# Editing a minibinder against a bacterial restriction endonuclease

The target is a bacterial restriction endonuclease: MWEHRDFMEISVFFCSVSSYYEKIGNSEEKLNDISELPNTWRYCRFKDVVSYYLGKTPPRSATEYWGFDIPWVSIADMPENGVITATKEKLSNLAIPLFRDKVSPRGTLLMSFKLTVGRVSILGIDASHNEAIISIFPYFDMENIFRNYLFKFLPNIANGGESKDAIKGTTLNSSSINALLIPIPPMAEQGRITEAVEQFENKISQLV

Starting binder: MSKFIKKIKNSDKIKEKVIEVIEELKLNKEKFTEIVDEFEDKGFSNFELSFILIFAEDFLSKKFK

Structures and outcomes alike are computed rather than measured, with each edit's effect inferred from a prediction of the interface.

## 1. F47H+F51M+K62R

Problem: How does the starting binder respond to F47H+F51M+K62R, all in helix 4?

Solution: The candidate is predicted to impair binding. H47 trades packing on target L37 for a hydrogen bond to the E36 backbone. M51 keeps target W41, F153 and I193 and adds Y149, while R62 stays peripheral. Binder K9 loses its salt bridge to target D33, but these mixed changes single out no cause.

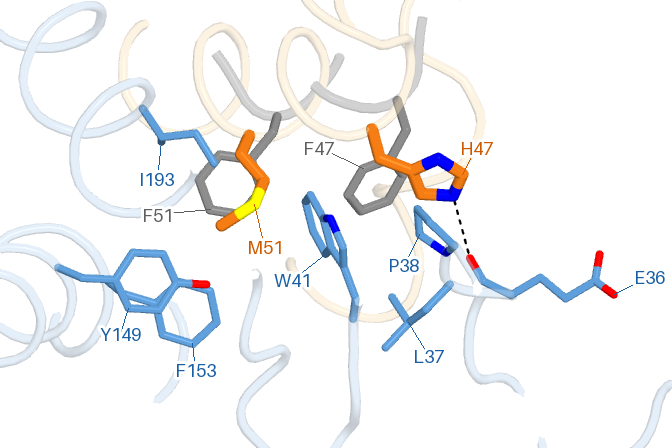
F51M and F47H, with old side chains gray and new ones orange, beside target E36, W41 and F153 in blue. Each close-up shows one of several predicted models, with close polar atoms joined by dashes; the description keeps to bonds found in a majority of the models.

## 2. I8Y+E38L+L60V

Problem: The starting binder remains the current lead. What does I8Y+E38L+L60V do to it?

Solution: It is predicted to be strongly deleterious, leaving no reliable binding geometry. Leucine cannot keep E38's salt bridge to target K203, and valine may fall short of target I204, which L60 touches. Y8 also adds bulk near target S35. Any of these could contribute.

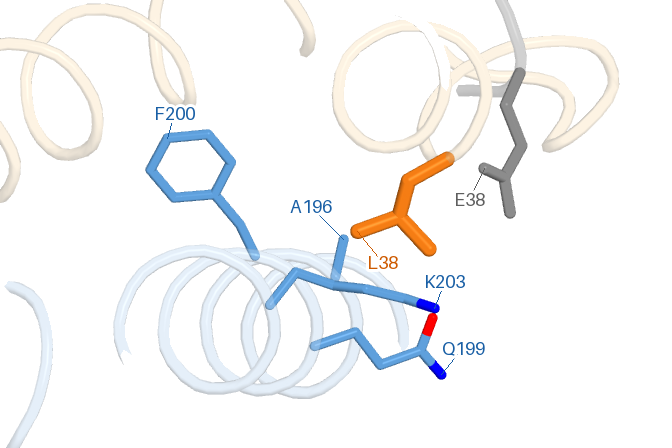
E38L with target Q199, F200 and K203.

## 3. I35Y+F39W+G43W+D58K

Problem: What follows from I35Y+F39W+G43W+D58K?

Solution: The result is computed to be highly unfavorable. In helix 3, Y35 gains hydrogen bonds to target Q206 and the K203 backbone but leaves I204. W39 retains target F200 while losing A196, Q199 and K203, suggesting that larger rings fit poorly here. K58 drops the hydrogen bond to target N156, and W43 only grazes the target.

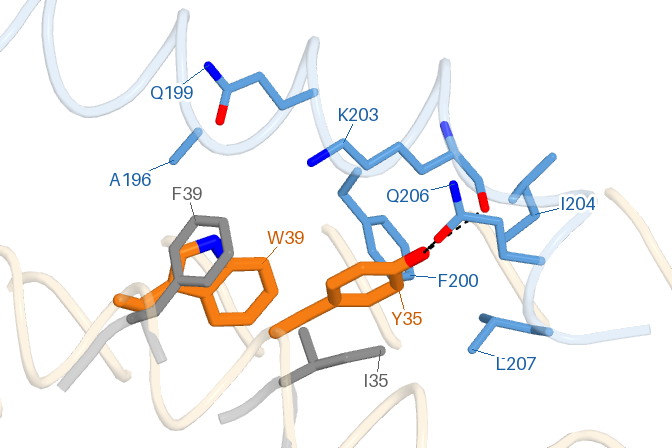
I35Y and F39W with target F200, K203, I204 and Q206.

## 4. F4Y+G43D+A56F+L60P

Problem: How does F4Y+G43D+A56F+L60P fare?

Solution: It is predicted to be severely damaging, and the binder's placement becomes uncertain. Proline may break helix 4 beside target I204, and F56 may crowd target F200, where alanine fits. Y4 also brings a hydroxyl toward nonpolar target I157 and P183.

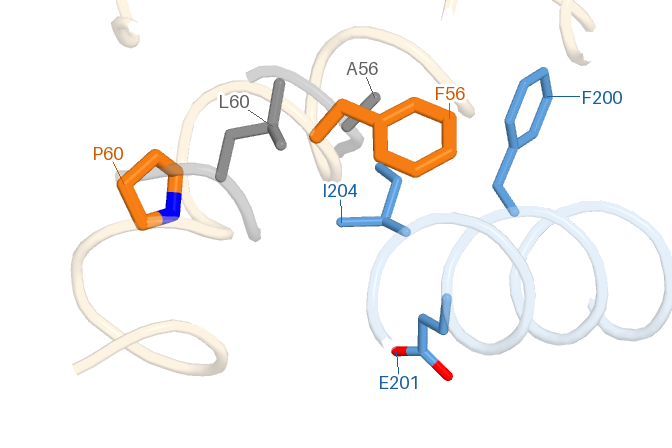
A56F and L60P with target F200, E201 and I204.

## 5. I5T+K6H+F51H

Problem: What is the effect of I5T+K6H+F51H?

Solution: These edits are predicted to impair binding sharply. In helix 1, T5 loses target I34, while H6 hydrogen-bonds to the backbone of target D33. H51 gains a hydrogen bond to target Y149 but loses I193. The new polar contacts apparently cannot replace hydrophobic packing.

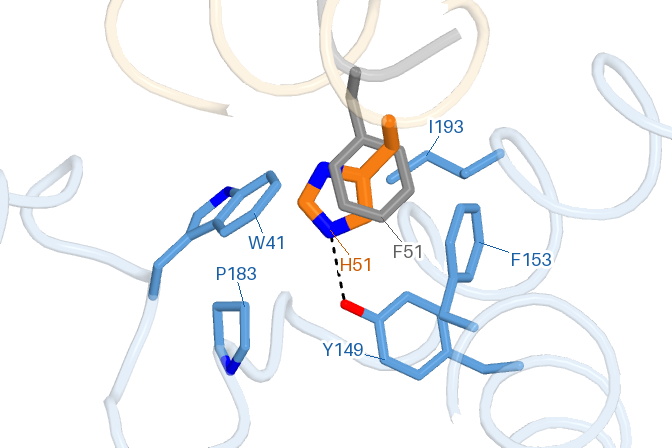
F51H with target W41, Y149, F153 and I193.

## 6. K3E+F59L+F64V

Problem: How does K3E+F59L+F64V compare with the current lead?

Solution: A strongly deleterious effect is predicted. Reversing the charge at binder position 3 removes its salt bridge to target E162. At the end of helix 4, the smaller L59 and V64 both lose target S205. Either region could account for the decline.

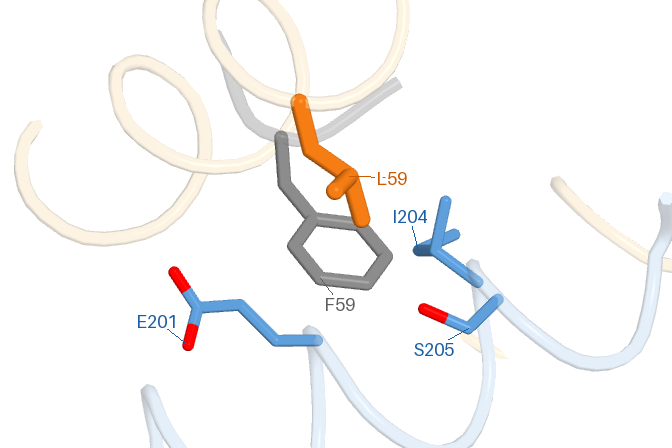
F59L with target E201, I204 and S205.

## 7. L53R+F59I+K63Y

Problem: What happens when helix 4 takes L53R+F59I+K63Y?

Solution: The candidate is computed to be very unfavorable. Charged R53 gives up leucine's packing on target F200. I59 reaches target F200 but leaves I204 and S205, while Y63 picks up target V208. The lost packing probably outweighs the additions.

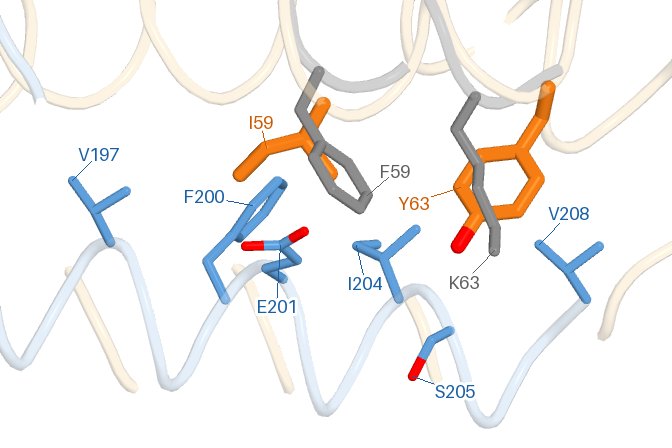
F59I and K63Y with target F200, I204, S205 and V208.

## 8. E38K+L53I+F59V+L60I

Problem: What does E38K+L53I+F59V+L60I change?

Solution: It is predicted to be highly damaging, with no dependable model of the complex. K38 would face the like charge of target K203, replacing a salt bridge. The other edits introduce beta-branched residues, which may weaken helix 4 and its fit against target F200 and I204.

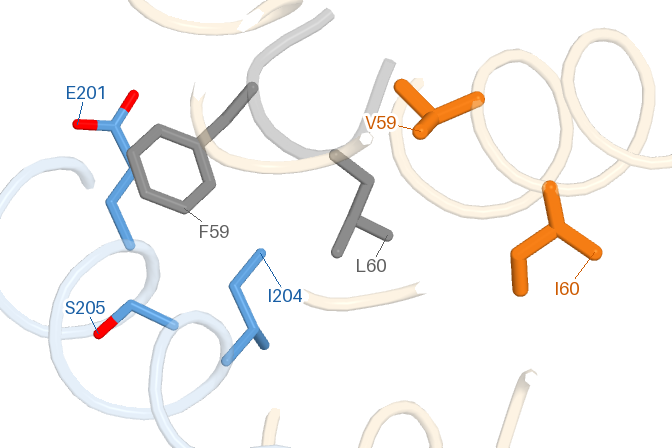
F59V and L60I, overlaid on the earlier design's pose, with target E201, I204 and S205.

## 9. K9Q+S50A+F51M+S61E

Problem: How does the starting binder respond to K9Q+S50A+F51M+S61E?

Solution: The candidate is predicted to be beneficial and becomes the current lead, with all four edits kept. Flexible, nonpolar M51 preserves packing on target W41, F153 and I193. Q9 loses lysine's contacts with target D33 and S35, and neither A50 nor E61 steadily touches the target. Alanine may stabilize helix 4, but the contacts do not explain the gain.

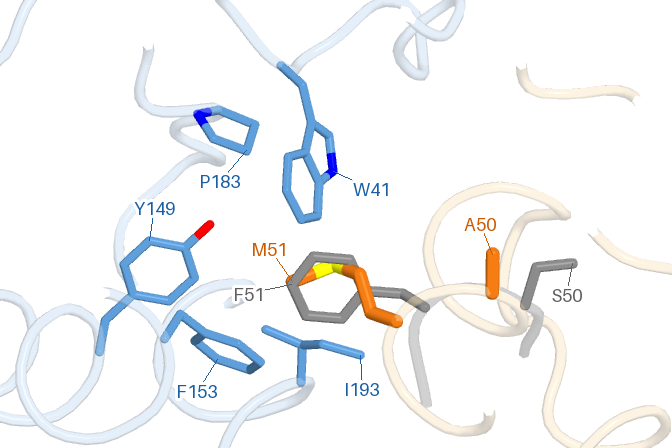
F51M and S50A with target W41, F153 and I193.

## 10. I8L+F47H+F55Y

Problem: What does I8L+F47H+F55Y do to this new lead?

Solution: It is predicted to improve binding, and all three edits carry forward. Where I8 only brushes target S35, L8 packs against target L37, Y43 and P183. H47 hydrogen-bonds to the backbone of target E36, keeping L37, P38 and W41 but losing S35 and P183. Y55 retains the ring's packing and adds a hydrogen bond to target E201. Each could help, though F47H and F51M also occur in candidate 1, so context seems to matter.

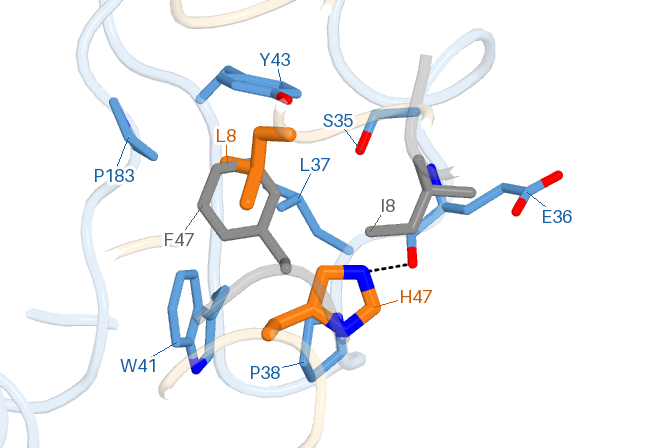
F47H and I8L with target E36, L37, W41, Y43 and P183.

## 11. L8T+I35V+L53I

Problem: With candidate 10 as the current lead, how does L8T+I35V+L53I fare?

Solution: It is predicted to be strongly deleterious. T8 loses target L37, Y43 and P183, and I53 loses target F200, although V35 keeps its partners. The binder shifts, pulling its F4 away from target N156, I157 and P183. Weaker hydrophobic anchoring is a plausible cause.

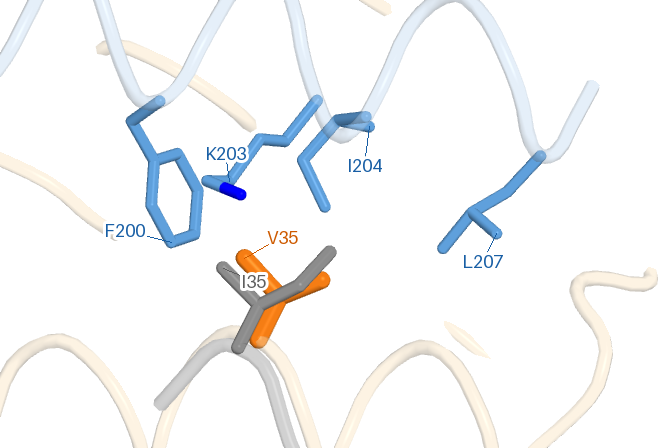
I35V with target F200, K203 and I204.

## 12. N28T+G43E+F44W

Problem: What comes of N28T+G43E+F44W in the binder's loops?

Solution: The combination is computed to be highly unfavorable, and the binder cannot be placed reliably. In the current lead, N28 shares a backbone hydrogen bond with target V208, and F44 rests on target R192 and A196. Replacing glycine or enlarging the ring might distort that second loop, but no edit is isolated.

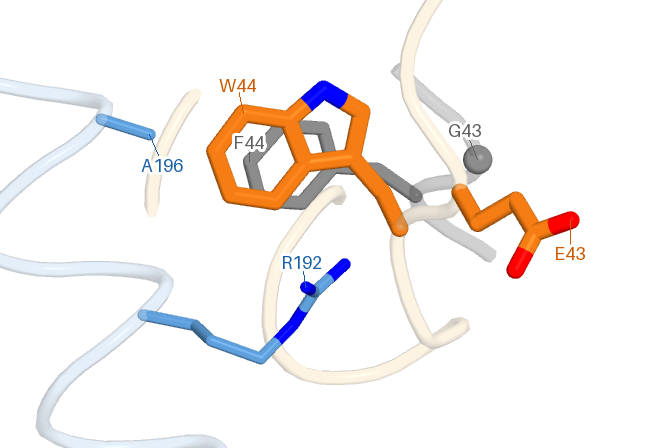
F44W and G43E, overlaid on the earlier design's pose, with target R192 and A196.

## 13. F4I+F32M+I52V+F59H

Problem: What is the effect of F4I+F32M+I52V+F59H?

Solution: These edits are predicted to impair binding severely, leaving the bound arrangement unresolved. The current lead sets F4 against target F153 and I157, F32 and I52 against target F200, and F59 against target I204. Smaller or more polar replacements probably cover these surfaces less well.

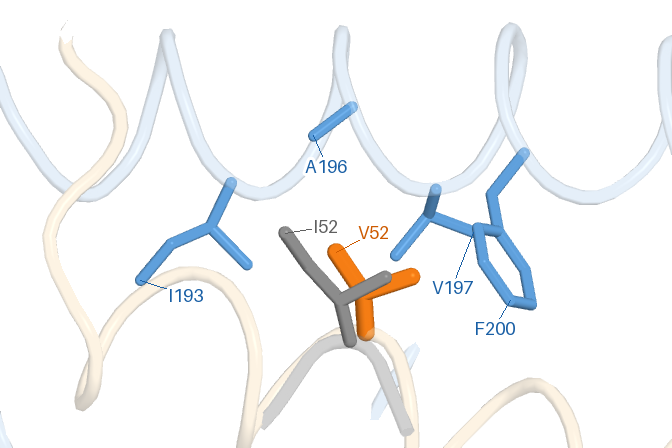
I52V with target A196, V197 and F200.

## 14. S2T+K42E+H47F

Problem: How does S2T+K42E+H47F compare with the current lead?

Solution: It is predicted to be very damaging, and no trustworthy complex emerges. The edits replace K42, which hydrogen-bonds to target Q199, and H47, which bonds to target E36. Binder S2 is peripheral. Earlier leads accommodate F47, so its return alone is a doubtful explanation, and the charge reversal may contribute.

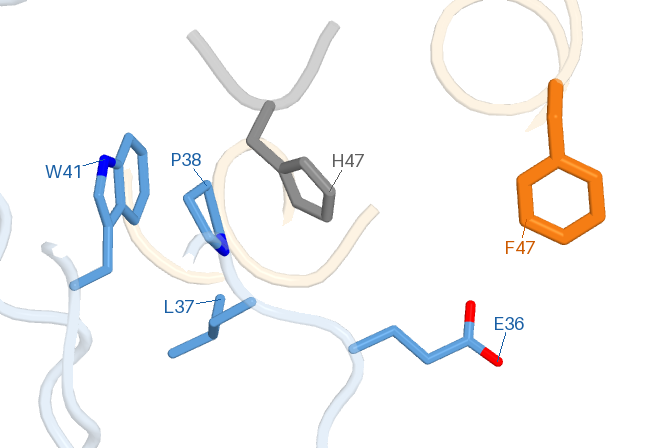
H47F, overlaid on the earlier design's pose, with target E36, L37, P38 and W41.

## 15. K31R+L53I+Y55A

Problem: What happens with K31R+L53I+Y55A?

Solution: The candidate is predicted to be deleterious. A55 still touches target F153 and V197 but loses K152 and the hydrogen bond to E201. I53 loses target F200, and R31 keeps target L207 but brings positive charge near K203. All three edits may share the cost.

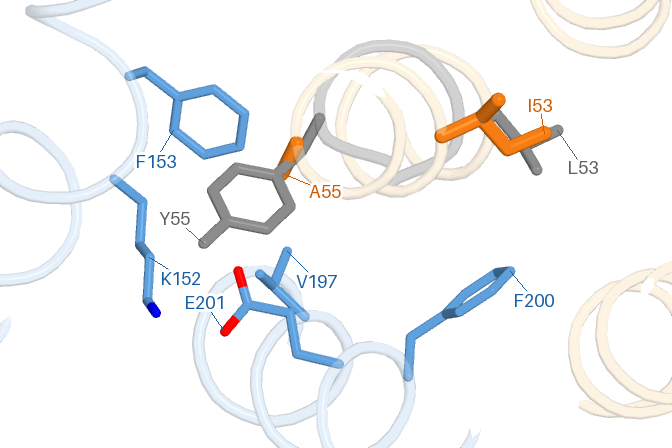
Y55A and L53I with target K152, F153, F200 and E201.

## What the target wants from a binder

Candidate 10 is the best design overall. It carries I8L+K9Q+F47H+S50A+F51M+F55Y+S61E, which together are predicted to improve binding greatly over the start.

Final binder: MSKFIKKLQNSDKIKEKVIEVIEELKLNKEKFTEIVDEFEDKGFSNHELAMILIYAEDFLEKKFK

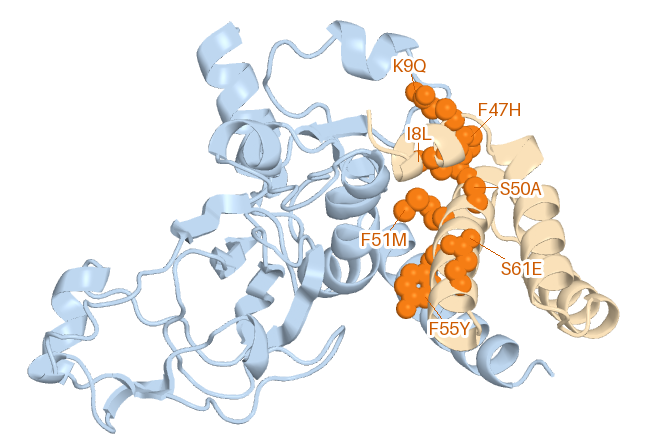
The whole final complex, with the target pale blue, the binder pale orange and side chains that differ from the start as orange spheres.

The predictions favor broad hydrophobic coverage of the target helix bearing A196, F200 and I204, supplied by binder F32, I35, F39, I52, L53, A56, F59 and L60. They also favor nonpolar F4, I5, L8 and M51 against the patch around target W41, Y43, F153 and P183. The favored polar rings add hydrogen bonds while still packing: H47 to the backbone of target E36, and Y55 to target E201. Acidic E38 complements target K203, and K42 pairs with target Q199.

Because the edits come in groups, lessons about single positions remain inferences. The predictions disfavor combinations that shrink binder L8, Y55 or F59, replace L53, enlarge I35, F39 or A56, make position 51 polar, put proline in helix 4, or bring more positive charge near target K203.